A binder for this site had to deal with a mostly helical surface on which hydrophobic side chains lay among acidic and basic ones. The chemical problem was to cover the greasy parts without burying a charge or polar group that had no partner. The target was a tautomerase cis-CaaD-like domain-containing protein from leotiomyceta, and the binder an 80-residue minibinder.

Target sequence: MPTWSFVLPAGTLSREEKDAIAPKITQIYTDGGLPAFYVHIFFDEYPVGSYYNSGRTPAKSALLTISHVARHFASEKESLAFHEMVDPILRPLFEPKGITWEYNVLLPSQDNWRIDGTVPPTTDNPTVLRQWAERNAAVPA

Starting binder: MRRNLTFEEILEIFRKRLSPEEFERFRRIYEAYLSFFPGIESAAELLGIDATDLLKRRAYNILVNYLGPEGEEVYREVFE

Folding the sequences together gives this model.
Amino acid sequence: MPTWSFVLPAGTLSREEKDAIAPKITQIYTDGGLPAFYVHIFFDEYPVGSYYNSGRTPAKSALLTISHVARHFASEKESLAFHEMVDPILRPLFEPKGITWEYNVLLPSQDNWRIDGTVPPTTDNPTVLRQWAERNAAVPA
Amino acid sequence: MRRNLTFEEILEIFRKRLSPEEFERFRRIYEAYLSFFPGIESAAELLGIDATDLLKRRAYNILVNYLGPEGEEVYREVFE
């Protein structure tokens, strides 16, 4: 399941900017055949004084963690291709604001993933995955 | 255009329309979908669309995200 967790100072992104970016992020994965509800996007905004960088506050950075359970990078070539998909989504958001943006990708094991207590289907389980995608929700056991 | 198009045919169409640098970026992302996700037929079936339509949809999304309004224009010139 993809989870994108943005950690931002309050006021960095407007509601309109969040509403515009969330479908683009989701589209990466639905164009790959994953259910839309697998995609989670958080905008964790903190007040002045809650974020320190270089030992100081206030600071101007956007931090993002991307957690991919469904697929690991099999090669550097695949990793670089993914980062090229991400760049045109993030750059227009932060570069015009003069904000450094930084992200990393976590690749947790599929064995450690549960939705409603069930092992979720991945692209290795296309029949079950289609049931979940059609419902846009976990299929009860 | 109403005929089915293959992945390679769509690549060739955009090779002719984009600069070499733009095309190489497009190609890497477009090929990444084949690598990260199930085969095009399986993915299209999950989405309830034809494989050609999914190939076009992926191309549209890459062009728009990479080129913005110019990407939408390139797509329309090719497929509309």

All structures and binding outcomes here came from computational prediction, and none was measured in an experiment. In each round, a mutation was made in the template, the best binder so far, and compared with it.

## Round 1: R57I

The binder's R57, in helix 4, formed a salt bridge with the target's D31. With isoleucine there, the design ranked about the same, and the template stayed. I57 only grazed D31, but the binder's I29 and Y66 gained packing on target P88, and its E45 a backbone hydrogen bond to target R130. These gains may have offset the lost bridge.

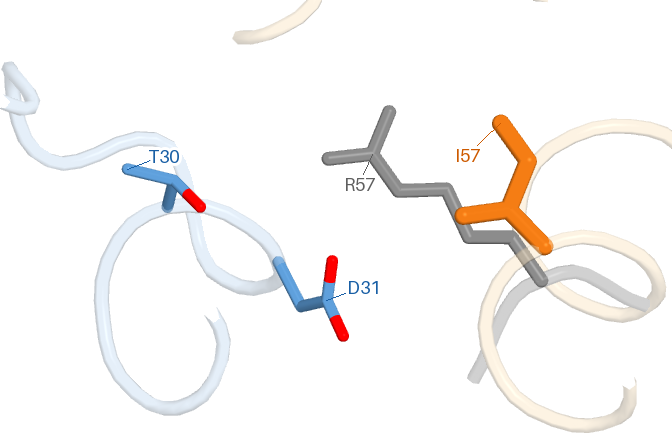
R57I near target T30 and D31, with the old side chain in gray, the new one in orange and target residues in blue. Throughout, dashed lines are the polar contacts of just the one model drawn; the discussion ignores those that don't recur across predictions.

## Round 2: R25V

In helix 2, binder R25 made only marginal contact with target E84. Valine was predicted to boost binding greatly, and this design became the template. V25 had no stable contact itself, but binder R28 gained packing and a salt bridge with target D87, while I29 settled against target P88. The benefit was probably indirect: removing a nearby positive charge may have freed R28 to reposition.

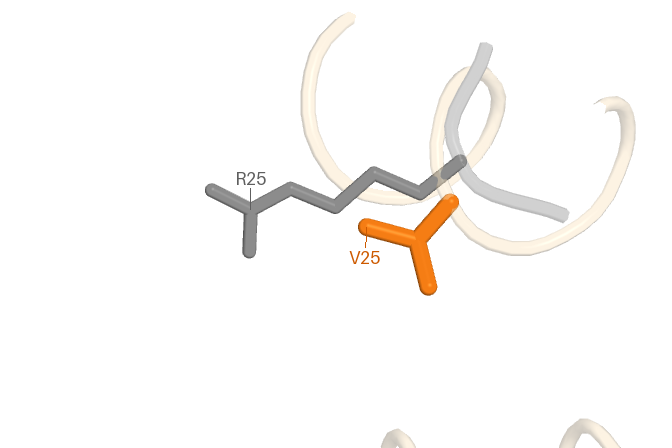
R25V, with the old binder laid onto the new pose and no target residue close enough to draw.

## Round 3: A43R

The binder's A43, in helix 3, had no lasting contact with the target. Arginine in its place ranked far worse and was discarded. No reliable pose emerged, leaving the cause uncertain, though a long, charged side chain may not have fitted where a methyl group had.

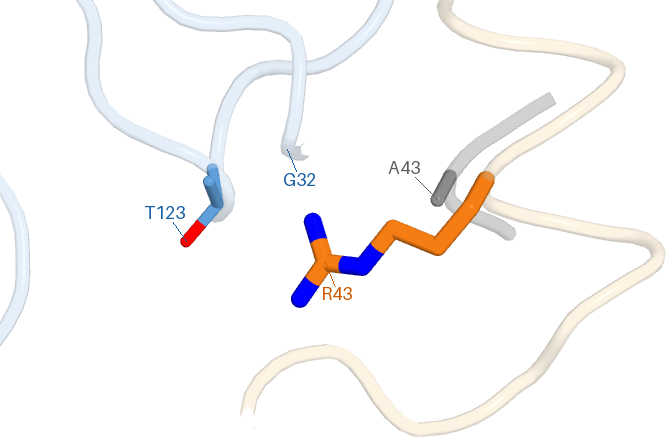
A43R, shown with target G32 and T123.

## Round 4: N61Q

Binder N61, in helix 4, lay against target Q27 and hydrogen-bonded to D31. Lengthening it to glutamine was predicted to diminish binding sharply. Q61 kept the Q27 packing but lost the hydrogen bond, and binder R28, Y33 and F37 each lost contacts. The extra methylene probably carried the amide out of register with D31.

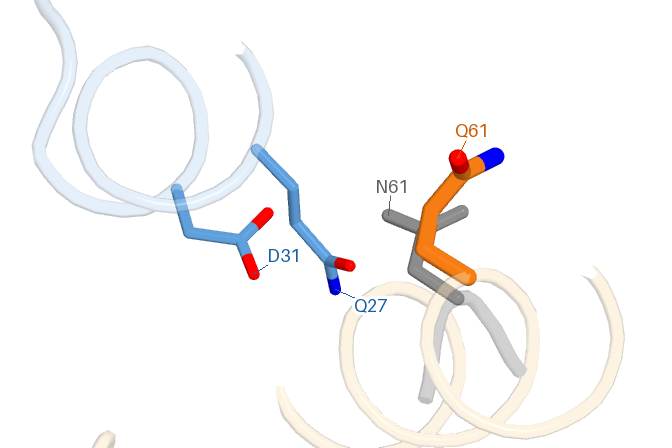
N61Q beside target Q27 and D31.

## Round 5: R28D

From helix 2, binder R28 formed salt bridges with target E84 and D87. The aspartate variant ranked far below the template. It could not be placed with confidence, plausibly because a carboxylate facing this acidic pair turned attraction into repulsion.

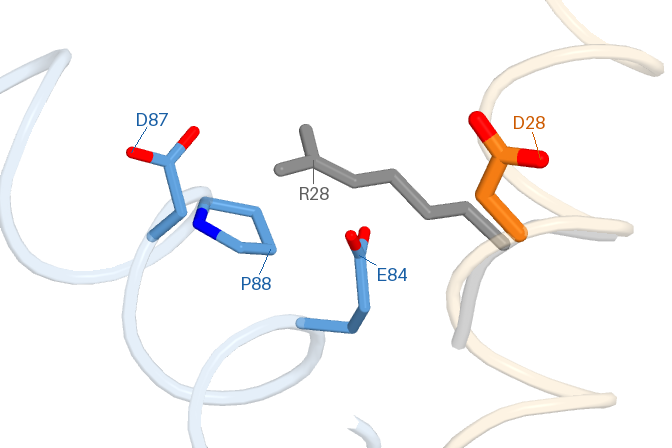
R28D laid onto the earlier design's pose, with target E84, D87 and P88.

## Round 6: Y33R

Binder Y33, in helix 2, packed against target Q27, I28, D31 and M85 and hydrogen-bonded to the backbone of Q27 and I28. Arginine ranked worse. R33 gained a salt bridge with D31, and binder F37 reached target R71, but position 33 lost the hydrogen bonds and its contact with I28. An ion pair apparently could not replace a ring in this partly hydrophobic spot.

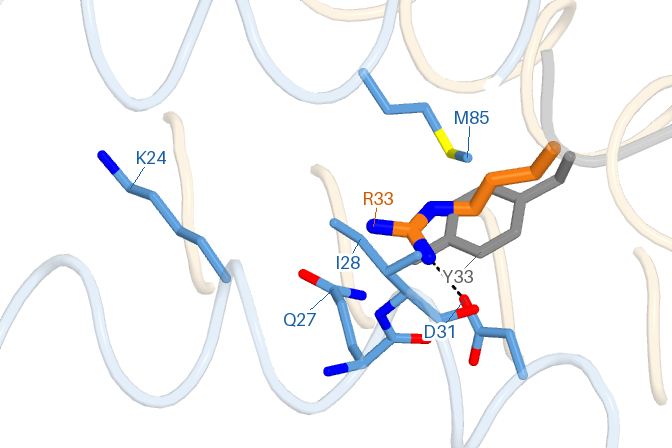
Y33R among target K24, Q27, I28, D31 and M85.

## Round 7: L47H

The binder's L47, in helix 3, rested on target G33. Mutation to histidine was predicted to diminish binding. H47 hydrogen-bonded to the backbone of target D31 instead, while binder Y33 lost its bond to target Q27 and F36 its packing on I28. The new polar contact seemingly did not repay the disturbed packing.

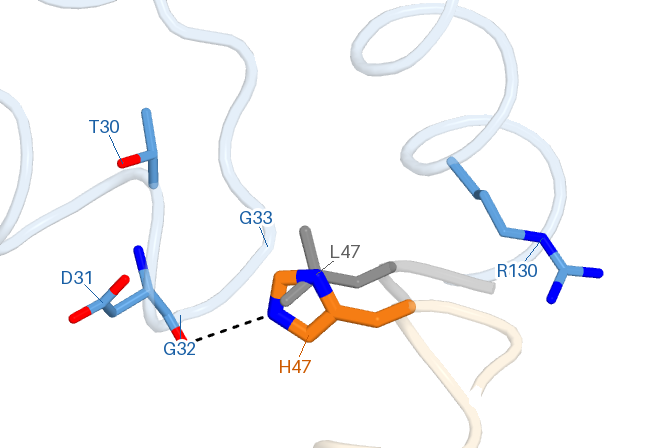
L47H with target T30, D31, G32, G33 and R130.

## Round 8: L54F

In helix 4, binder L54 only brushed target D31. Phenylalanine ranked much worse. F54 was just as peripheral, and although binder R58 and N65 gained polar contacts, R28 let go of target D87 and A32 of M85. The larger ring may have shifted the binder at the expense of helix 2.

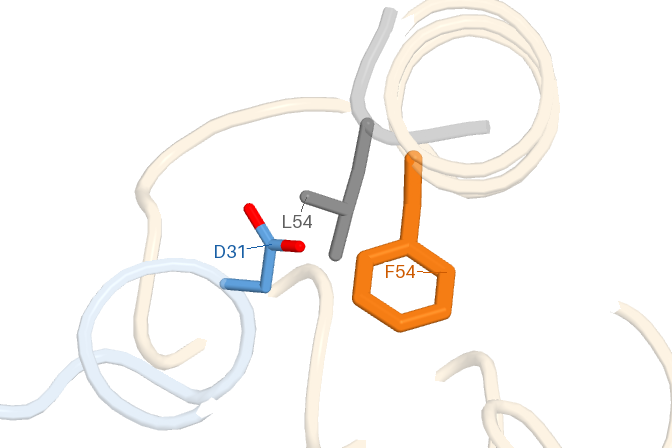
L54F near target D31.

## Round 9: G48W

Binder G48, in the loop after helix 3, hardly met target R130. A large drop in binding was predicted for tryptophan. The complex had no dependable pose. The loop may have needed glycine's backbone freedom, or lacked room for an indole.

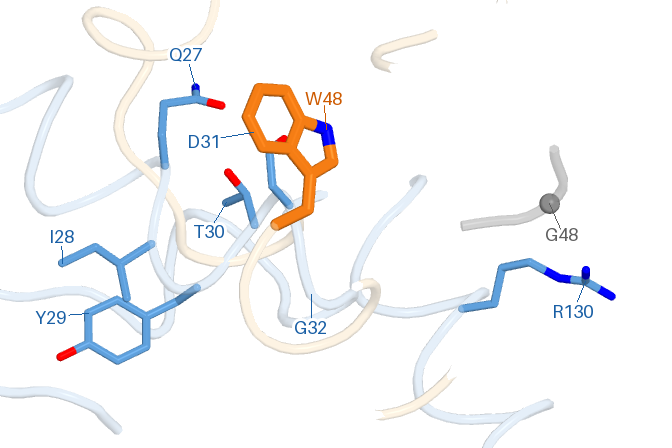
G48W laid onto the earlier design's pose, with target Q27 through G32 and R130.

## Round 10: Y66D

The binder's Y66, in helix 4, lay across target K24, P88 and I89. With aspartate, the design ranked far worse. Its placement was uncertain, but a short, charged side chain would be a poor cover for proline and isoleucine, even with a lysine nearby.

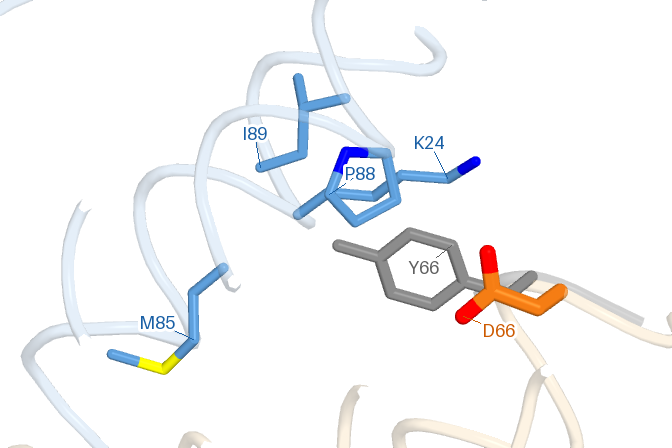
Y66D with target K24, M85, P88 and I89.

## Round 11: R58E

Binder R58, also in helix 4, packed against target D31 and hydrogen-bonded to its backbone. Reversing the charge was predicted to diminish binding severely. No trustworthy pose was found. Glutamate could not supply arginine's hydrogen-bond donors and would probably have repelled D31.

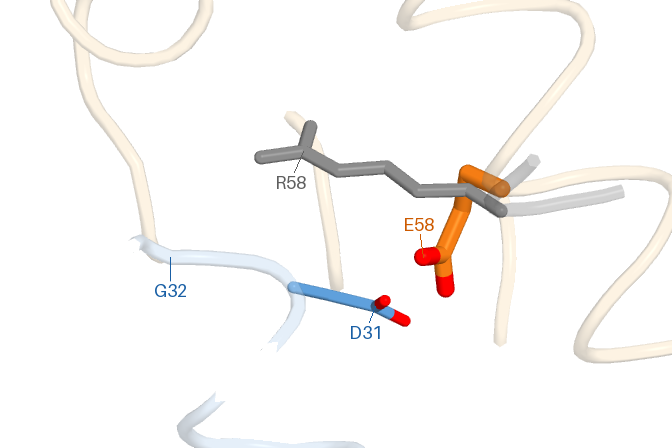
R58E next to target D31 and G32.

## Round 12: R57W

Binder R57, still bridged to target D31, was now replaced by tryptophan. This mutation ranked far worse. W57 scarcely reached D31, and binder F36 and F37 both came off target I28. Isoleucine had given up the same bridge without penalty, albeit in an earlier template, so the indole's bulk was the likelier problem.

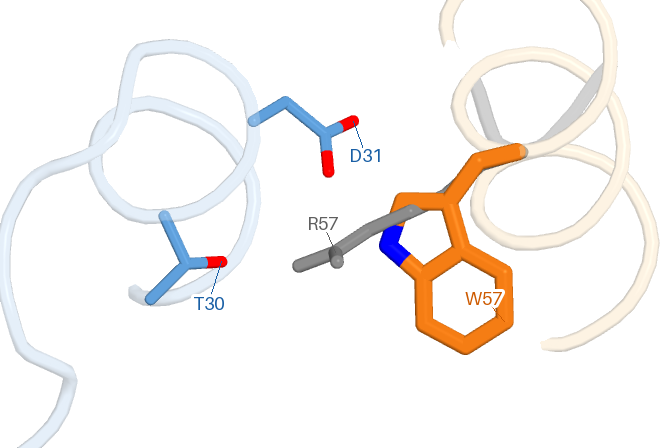
R57W near target T30 and D31.

## Round 13: Y66Q

Glutamine next replaced binder Y66, the ring covering target K24, P88 and I89. Predicted binding diminished greatly. Q66 kept only a glancing contact with P88, and binder R28, Y33 and F36 lost contacts too. Since neutral glutamine fared badly just as aspartate had, the missing ring probably mattered more than charge.

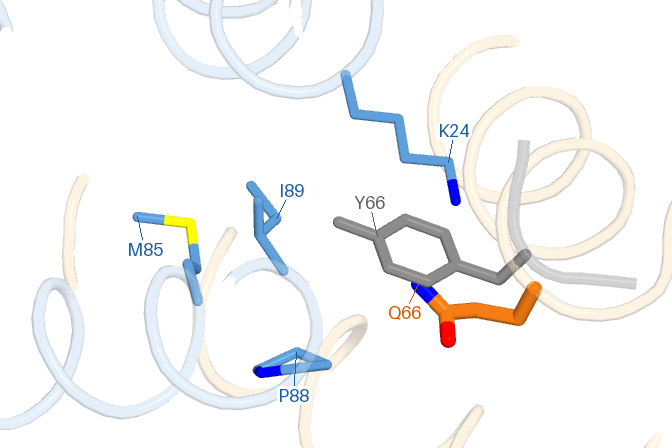
Y66Q with target K24, M85, P88 and I89.

## Round 14: Y33F

This mutation removed the hydroxyl from binder Y33, which hydrogen-bonded to the backbone of target Q27 and I28 while its ring packed on them and on D31 and M85. The design ranked far better and became the template. F33 kept all that packing, binder F37 gained contact with target R71, and R58 gained a backbone hydrogen bond to Q27. Burying the hydroxyl may have cost more than its bonds returned. Together with the arginine result, this suggested a preference for a nonpolar ring.

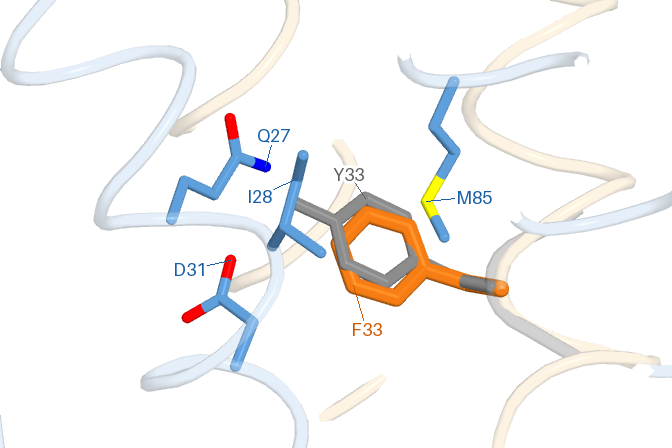
Y33F among target Q27, I28, D31 and M85.

## Round 15: E45H

Binder E45, in helix 3, touched target R130 only lightly. Histidine was predicted to diminish binding substantially. H45 made no persistent contact, while binder F36 lost target E78 and Y66 lost I89. Weaker attraction to R130 may have contributed, but the local contacts did not explain so large an effect.

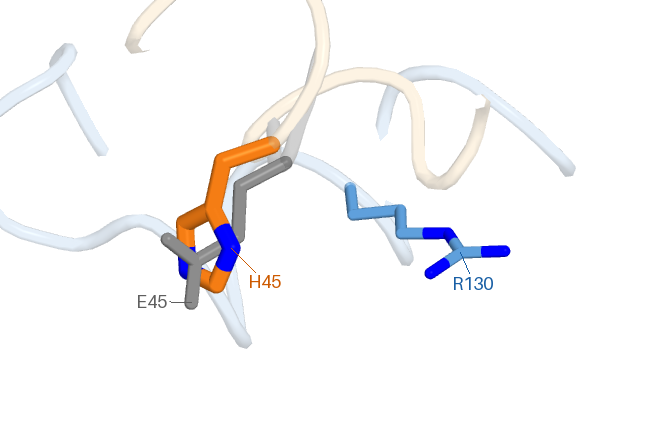
E45H near target R130.

## Round 16: R28K

The binder's R28 bridged target E84 and D87 and packed on D87 and P88. Lysine preserved the charge but ranked worse, so the template stayed. K28 kept the D87 bridge and merely packed against E84. Arginine's broad guanidinium group was probably better able to span both carboxylates.

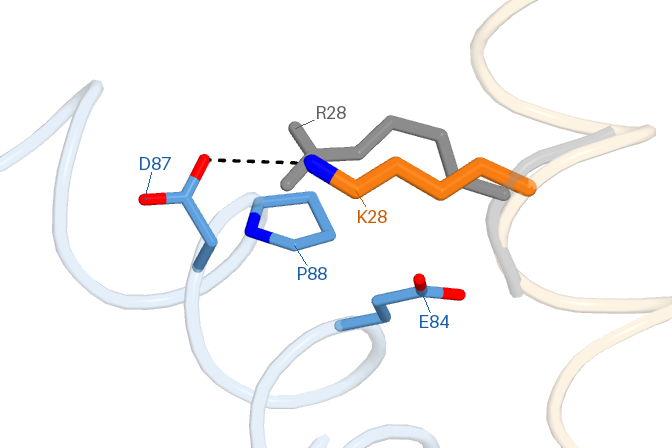
R28K with target E84, D87 and P88.

## What the predictions favored

The best design carried R25V and Y33F. It ranked far better than the start, and its interface was predicted with confidence.

Final binder: MRRNLTFEEILEIFRKRLSPEEFEVFRRIYEAFLSFFPGIESAAELLGIDATDLLKRRAYNILVNYLGPEGEEVYREVFE

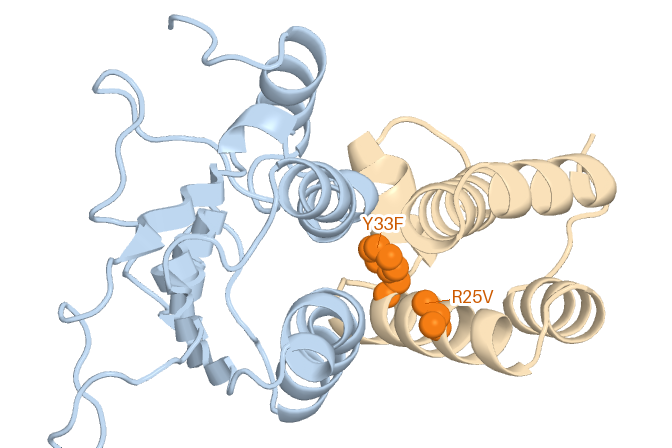
The final complex, with the target in pale blue, the binder in pale orange and side chains that differ from the start as orange spheres.

The predictions favored an aromatic center, with binder F33 against target I28 and M85, and Y66 over P88 and I89. Binder F36 and F37, never mutated, extended this packing toward target F73, F82 and R71. Around that center, the preferred polar groups had a specific reach: arginine at binder position 28 for target E84 and D87, and arginine at 58 and asparagine at 61 for D31. The salt bridge from binder R57 appeared dispensable, and valine was favored over arginine at 25.

Among binder positions, the predictions argued against acids at 28 and 58, polar substitutes for the rings at 33 and 66, histidine at 45 and 47, and bulky replacements at 43, 48, 54 and 57. A new hydrogen bond or salt bridge was generally a poor trade when existing packing was lost with it.